Target, the bacterial protein ATPase P (possibly a single domain of it): MITASVPGWGDLSIEYLLIDFNGTAAYDGKFKERVPALLAEISKQAKVIVITADTYGTVEKETAAAGLSVVTVDESESGEDKARVVRELGPEKVAAIGNGANDAAMFREAALGIAVIGEEGCATSALKEADVVVTDVVRALEMFLHPERLVATLRD

Starting design, a minibinder of 92 residues: MASPKHELNKREVKALDRLERNLEAEDSLEKSRALVAEAEAIFGRIVEENKEEGVSFEEVFDNADGRRFYNLIEKYGGAVASGIPASEAARQ

Computed backbone of the complex, before any changes:
Amino acid sequence: MITASVPGWGDLSIEYLLIDFNGTAAYDGKFKERVPALLAEISKQAKVIVITADTYGTVEKETAAAGLSVVTVDESESGEDKARVVRELGPEKVAAIGNGANDAAMFREAALGIAVIGEEGCATSALKEADVVVTDVVRALEMFLHPERLVATLRD
Amino acid sequence: MASPKHELNKREVKALDRLERNLEAEDSLEKSRALVAEAEAIFGRIVEENKEEGVSFEEVFDNADGRRFYNLIEKYGGAVASGIPASEAARQ
Repeated sequence: MITASVPGWGDLSIEYLLIDFNGTAAYDGKFKERVPALLAEISKQAKVIVITADTYGTVEKETAAAGLSVVTVDESESGEDKARVVRELGPEKVAAIGNGANDAAMFREAALGIAVIGEEGCATSALKEADVVVTDVVRALEMFLHPERLVATLRD
Repeated sequence: MASPKHELNKREVKALDRLERNLEAEDSLEKSRALVAEAEAIFGRIVEENKEEGVSFEEVFDNADGRRFYNLIEKYGGAVASGIPASEAARQ
């Protein structure tokens, strides 16, 4: 469990980290360089789940090689399906990372939403619902290993 | 009126917004009861924390978000106690 007490903003007790694959954790179908190692470190304190609408291609190979859990959602209802996963896990225990329009609903449900403006961009609907914005997914992941960065970013 | 301890923090407002959305859409009485119980637990913690800081129950709700939370619990708590799913109560 990853905890942070943020003055003026509130408390976090994160048991689950949901992270989107394409456009967030991955580029061109492969995990970005440092991402698997950072997710492995985070896994010592929270359950890491790659959440994706992609049922084919490299996501299954990449996650299996990294020993990561994957949840596949329906492409036609992916936004609501992601939000449903957050609700099932317990919204107050979930942090979510993503870049797409289909991540906006899970950001609204999760205790903490982090939008990534990376190589594939970020939908403005996702930005609107996020609590934190980063330009590199590595920086988002490092916040879970160094919660004082979350405190400094979110405090009033 | 602007005391940090009297007002809901961002996480509490986010939780309120989430609970309101989910109650408005919940057709199951069993799940409606679970959502109400969650709202009551969060609300109870807010009241207790403010009480420890010397803030009265009434002062907690002397603002827009506090009144929203109290009214949400009153409306949906009443509904589930009467055997009415939250989504049905929301259409009133």

The site on the target includes a strand carrying Trp9, Gly10 and Asp11, helical residues Arg87, Pro91, Glu92, Phe107, Arg108 and Glu109, and loop residues Ala110, Ala111 and Asp131. The binder faces it mainly with its first helix. All structures and binding effects here are computed, and none has been measured. Each step makes one replacement in the parent sequence, the best design up to that point, and is judged against it.

## Step 1: Ala15Ser

Q: What does Ala15Ser do in the binder's first helix?

A: It is predicted to improve binding. Alanine only grazes the target's Glu92, whereas serine hydrogen-bonds to it. The binder's Arg11 loses a hydrogen bond to the backbone of target Asp11, but a small hydroxyl beside a carboxylate seems worth that price. Ser15 joins the parent sequence.

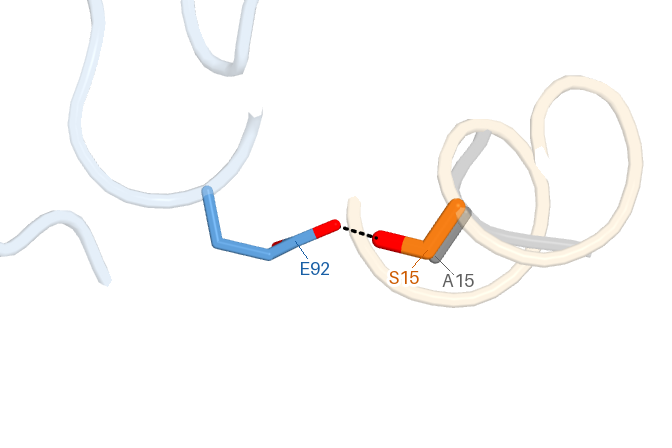
Ala15Ser beside target Glu92, with the old side chain in gray, the new one in orange and target residues in blue. Each close-up shows one of several predicted models, with close polar atoms joined by dashes; the description keeps to bonds found in a majority of the models.

## Step 2: Ile42Val

Q: How does Ile42Val, in the binder's second helix, fare?

A: The modelled interaction gets weaker. Isoleucine rests against target Glu92, while valine, one carbon smaller, makes no lasting contact, probably for lack of reach. The binder's Lys14 also stops packing against target Arg108. Ile42 stays.

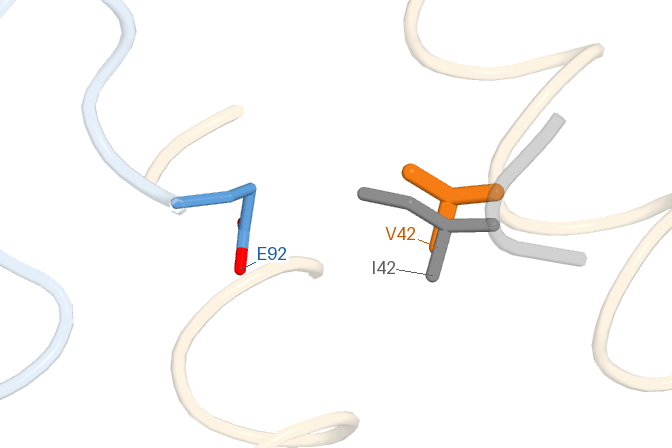
Ile42Val near target Glu92.

## Step 3: Arg11Ala

Q: What follows from Arg11Ala, early in the binder's first helix?

A: The replacement is computed to be unfavorable. Alanine keeps the backbone hydrogen bond and packing with target Trp9, but gives up arginine's salt bridge to Glu92 and its packing on Gly10 and Ala111. Elsewhere, the binder's Ser15 loses its bond to Glu92, and its Lys14 slips off Arg108. The long side chain appears to steady its neighbors too, and Arg11 is retained.

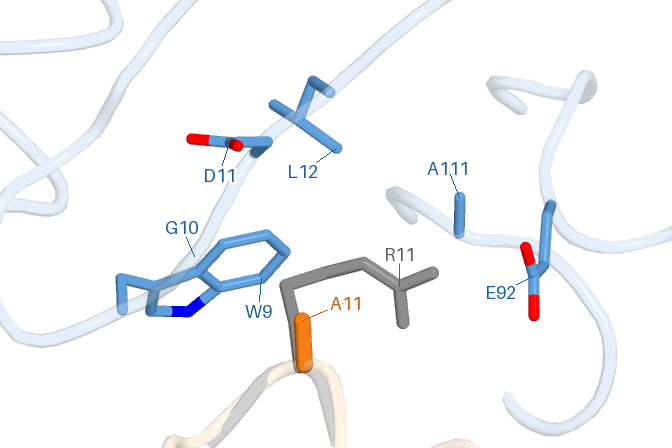
Arg11Ala among target Trp9, Gly10, Asp11, Leu12, Glu92 and Ala111.

## Step 4: Arg18Trp

Q: What happens with Arg18Trp, farther along the same helix?

A: The modelled interface deteriorates sharply. Arginine lies against target Pro91 and Glu109 and forms a salt bridge with Glu92. With tryptophan, the binder cannot be placed reliably, so its new contacts are unknown. A rigid, neutral ring is plausibly a poor substitute for a flexible cation between acidic residues. The parent sequence stands.

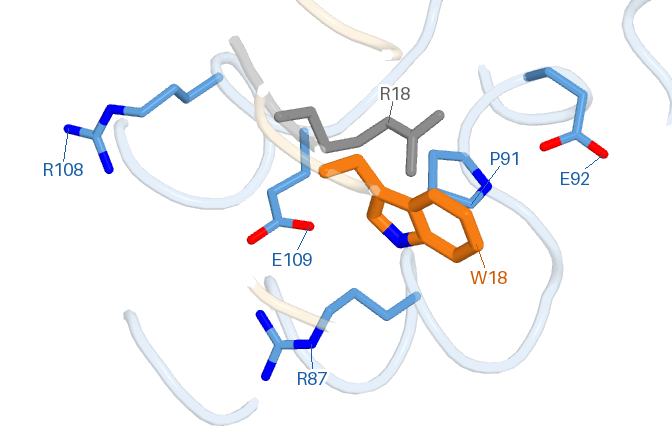
Arg18Trp with target Arg87, Pro91, Glu92, Arg108 and Glu109.

## Step 5: Glu38Ala

Q: And Glu38Ala, in the binder's second helix?

A: It is predicted to impair binding greatly, so Glu38 remains. Glutamate sits close to the like charge of target Glu92, and alanine has no persistent contact. The binder's Arg11 even regains its bond to the backbone of target Asp11. Removing a repulsion would be expected to help, so the contacts do not explain this result.

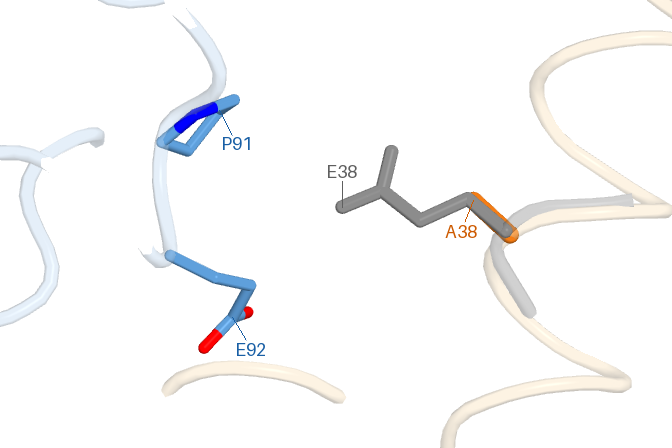
Glu38Ala near target Pro91 and Glu92.

## Step 6: Arg18Ala

Q: What does Arg18Ala do at the binder's position 18?

A: It is computed to be strongly unfavorable, and is dropped. No dependable arrangement of the complex emerges. Alanine can neither pair with target Glu92 nor offer much surface to Pro91 and Glu109. Since a small residue fares badly too, bulk alone is unlikely to explain the tryptophan result.

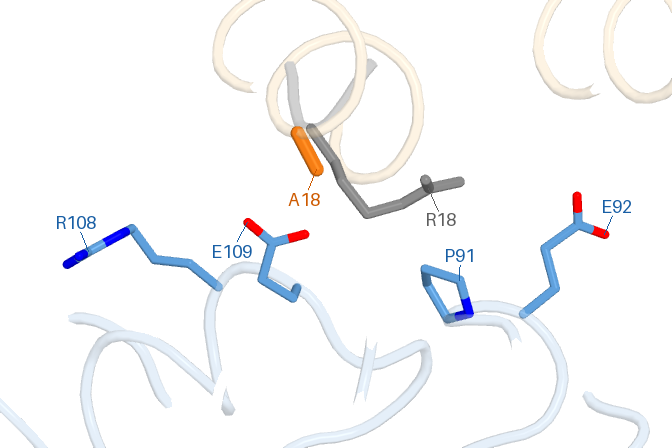
Arg18Ala with target Pro91, Glu92, Arg108 and Glu109.

## Step 7: Arg21Leu

Q: What comes of Arg21Leu, late in the binder's first helix?

A: The modelled interaction gets much weaker. Despite their like charges, the binder's arginine packs against target Arg108 and hydrogen-bonds to its backbone, while forming a salt bridge with Glu109. Leucine can supply neither polar interaction, which may be why the variant's position on the target is uncertain. Arg21 stays.

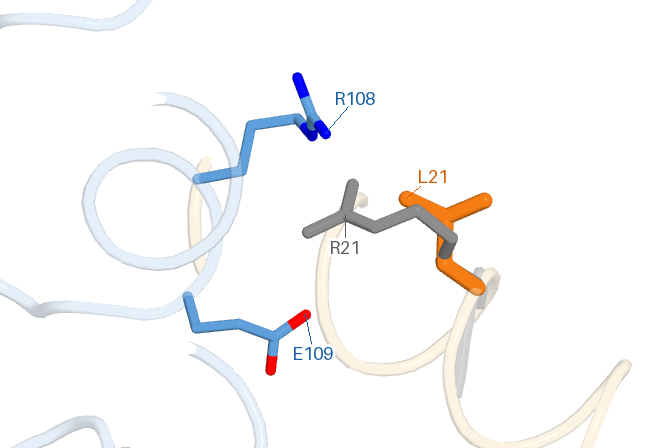
Arg21Leu near target Arg108 and Glu109, with the variant laid onto the earlier design's pose.

## Step 8: Phe61Lys

Q: What is the effect of Phe61Lys, in the binder's third helix?

A: The replacement is computed to be favorable. Neither residue touches the target consistently, so contacts give no explanation. An effect on the binder's own fold or overall charge is possible, but that is conjecture. Lys61 is carried forward alongside Ser15.

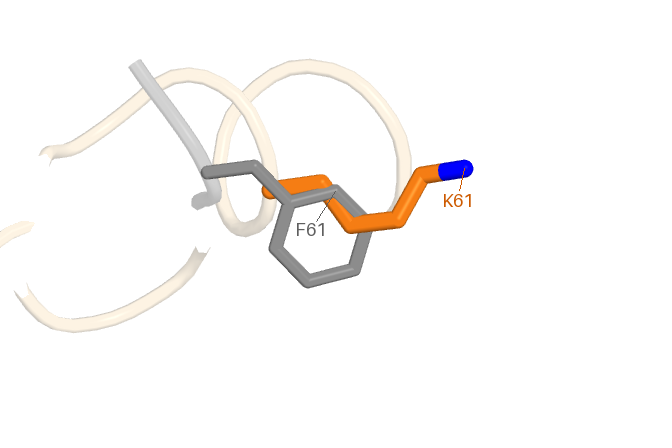
Phe61Lys, with no target residue close enough to be drawn.

## Step 9: Asn22Thr

Q: How does Asn22Thr, late in the binder's first helix, turn out?

A: The modelled interface deteriorates markedly. Asparagine hydrogen-bonds to target Glu109, which threonine only brushes. Threonine is also polar, but its hydroxyl lies nearer the backbone and presumably cannot reach where the amide does. Asn22 is kept.

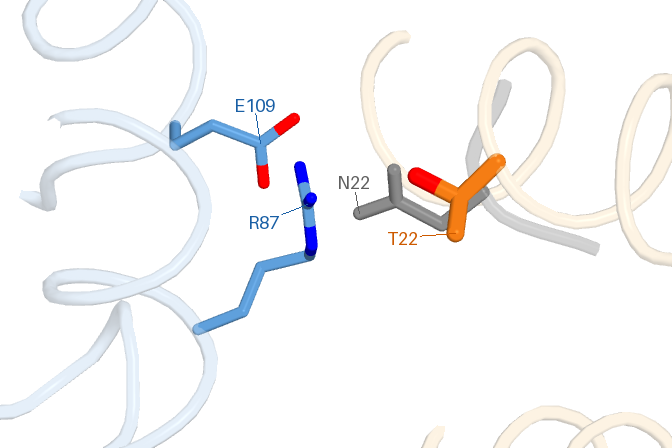
Asn22Thr near target Arg87 and Glu109.

## Step 10: Lys10Pro

Q: What does Lys10Pro do at the start of the binder's first helix?

A: The modelled interaction gets stronger. Both residues pack against target Trp9, although lysine's backbone hydrogen bond to it disappears with proline, which has no amide hydrogen. Proline is often comfortable at the start of a helix, and its ring may hold the backbone in a shape that suits Trp9. Pro10 enters the parent sequence.

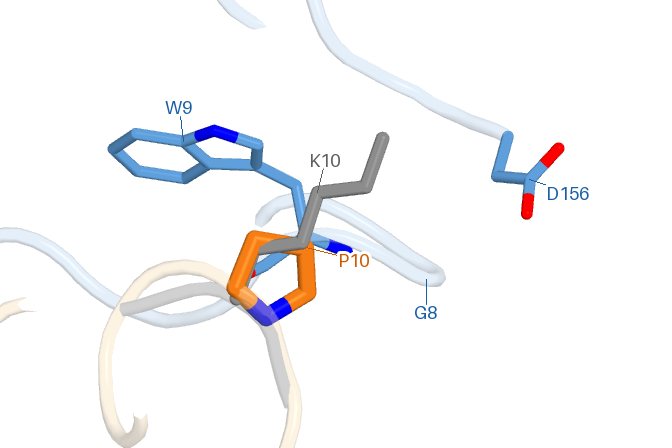
Lys10Pro with target Gly8, Trp9 and Asp156.

## Step 11: Arg18Val

Q: What about Arg18Val in the binder?

A: It is predicted to impair binding severely, and Arg18 stays. Valine still packs on target Pro91 and Glu109, but the salt bridge to Glu92 is gone. The binder's Asn22 now touches target Arg87, and its Arg21 no longer has the charge of Arg108 close by. Tryptophan, alanine and valine all lack a positive charge, which suggests that packing alone is insufficient here.

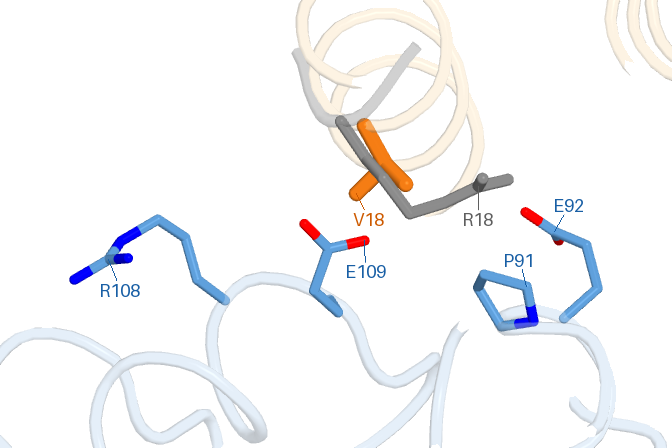
Arg18Val with target Pro91, Glu92, Arg108 and Glu109.

## Step 12: Lys14Trp

Q: What results from Lys14Trp, in the binder's first helix?

A: The computed effect is highly unfavorable. Lysine hydrogen-bonds to the backbones of target Phe107 and Ala110, packs on Arg108 and forms a salt bridge with Asp131. The tryptophan variant has no trustworthy placement. A broad ring probably cannot replace a slender chain whose charged tip sits among oxygen atoms. Lys14 remains.

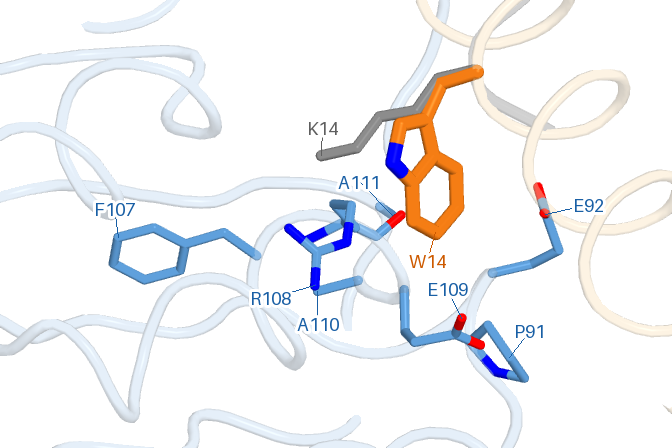
Lys14Trp amid target Pro91, Glu92 and Phe107 through Ala111, with the variant laid onto the earlier design's pose.

## Step 13: Arg21Lys

Q: How does the binder respond to Arg21Lys?

A: The modelled interaction gets far weaker, so the parent sequence is unchanged. Lysine still packs against target Arg108, close to its like charge, but loses the hydrogen bond to its backbone and the salt bridge to Glu109. Positive charge alone seems inadequate: arginine's longer reach and broad guanidinium group may be what lets it engage both partners.

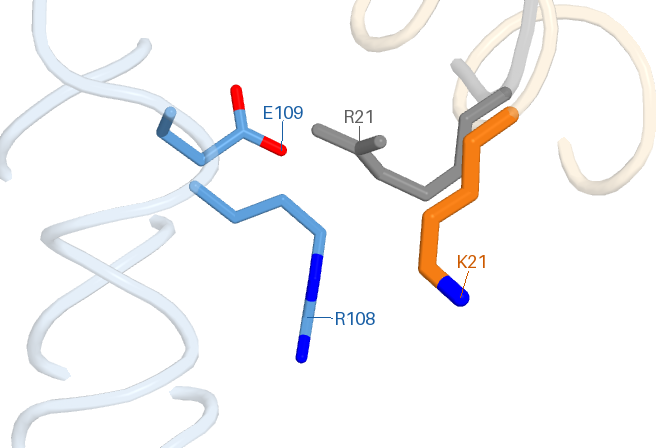
Arg21Lys beside target Arg108 and Glu109.

## Step 14: Arg21Glu

Q: And Arg21Glu, at the same binder position?

A: A large impairment of binding is predicted, and the replacement is discarded. Glutamate might have paired with target Arg108, but it hardly touches it. It can neither donate a hydrogen bond to that residue's backbone nor form a salt bridge with Glu109. As with leucine and lysine, the loss of arginine's polar interactions is the likely cause.

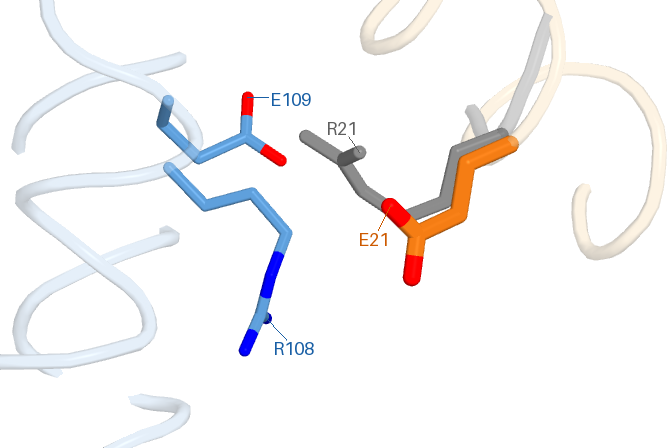
Arg21Glu beside target Arg108 and Glu109.

## Step 15: Asn22Lys

Q: What does Asn22Lys bring to the binder?

A: It is computed to be very unfavorable, and Asn22 stays. Lysine could in principle turn the hydrogen bond with target Glu109 into a salt bridge, but the complex cannot be modelled with confidence. Its length, or the nearby positive charge of target Arg87, may be the obstacle.

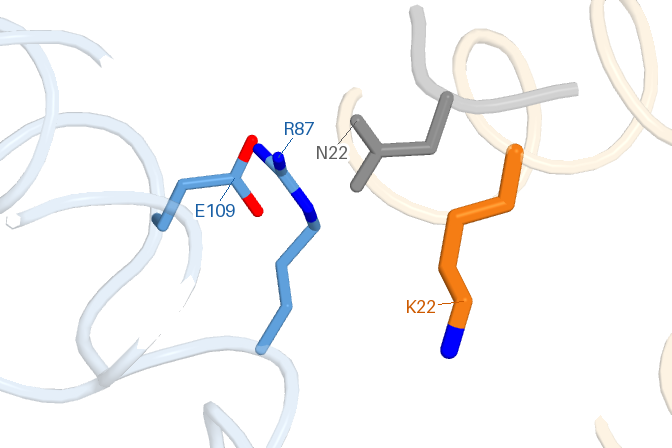
Asn22Lys near target Arg87 and Glu109.

## Step 16: Asn22Glu

Q: What happens when the binder takes Asn22Glu?

A: The modelled interface deteriorates greatly, and Asn22 is again retained. Glutamate packs on target Arg87, but puts a negative charge beside Glu109 in place of the hydrogen bond. Together with threonine and lysine, this points to a preference for a neutral hydrogen-bond donor with asparagine's reach.

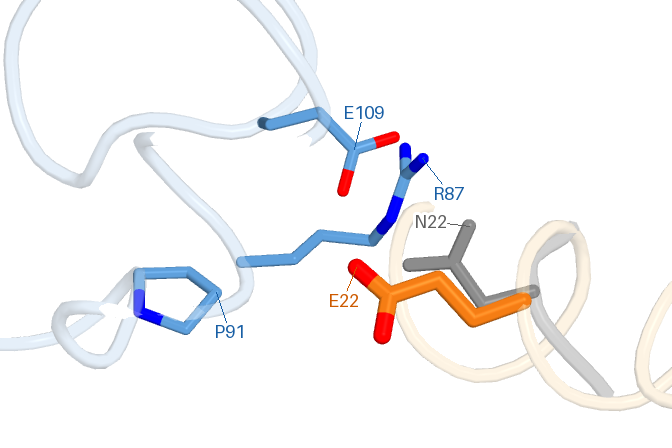
Asn22Glu with target Arg87, Pro91 and Glu109.

## Step 17: Pro10Ala

Q: What does Pro10Ala do at the start of the binder's first helix?

A: It is predicted to impair binding, so Pro10 stays. Alanine packs on target Trp9 and restores the backbone hydrogen bond that lysine made. Both residues with that bond thus fall behind proline, suggesting that the ring's shape or rigidity matters more here.

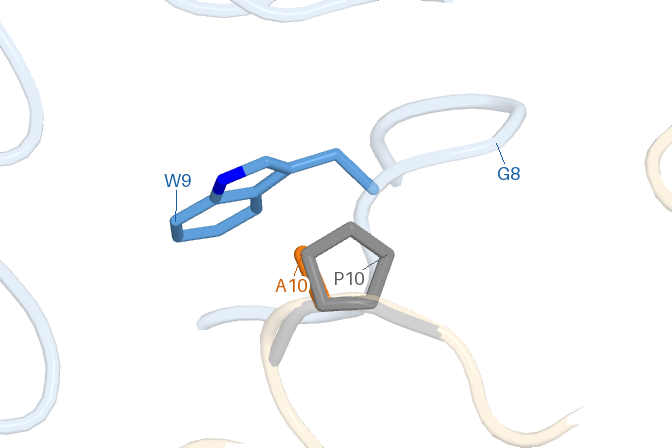
Pro10Ala near target Gly8 and Trp9.

## What this target wants

The best design overall carries Lys10Pro, Ala15Ser and Phe61Lys. Its interface is modelled with confidence, and it is predicted to bind far better than the starting design.

Final sequence: MASPKHELNPREVKSLDRLERNLEAEDSLEKSRALVAEAEAIFGRIVEENKEEGVSFEEVKDNADGRRFYNLIEKYGGAVASGIPASEAARQ

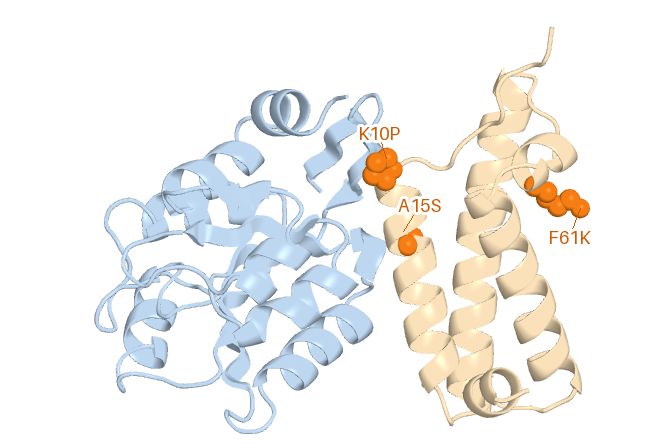
The whole final complex, with the target in pale blue, the binder in pale orange and the side chains that differ from the start as orange spheres.

The predictions favor a binder helix that presents precisely placed cations and hydrogen-bond donors to the target's acids and backbone. On the binder, that means lysine at 14 for target Asp131 and the backbones of Phe107 and Ala110, arginine at 18 for Glu92, arginine at 21 for Glu109 and the Arg108 backbone, and asparagine at 22 for Glu109. Every replacement tried at these positions carries a large predicted penalty.

Around this core, the predictions favor binder Pro10 and Arg11 against target Trp9, with Arg11, the small hydroxyl of Ser15 and the nonpolar bulk of Ile42 all meeting target Glu92. They also favor binder Glu38 and Lys61, for reasons the contacts do not reveal.

They argue against swapping the core's polar side chains for hydrophobic ones, treating lysine as equivalent to arginine at 21, placing either charge at 22, or shortening the side chains at 11 and 42. Nor should a residue be removed merely because it sits near a like charge, as the computed results for the binder's Arg21 and Glu38 show.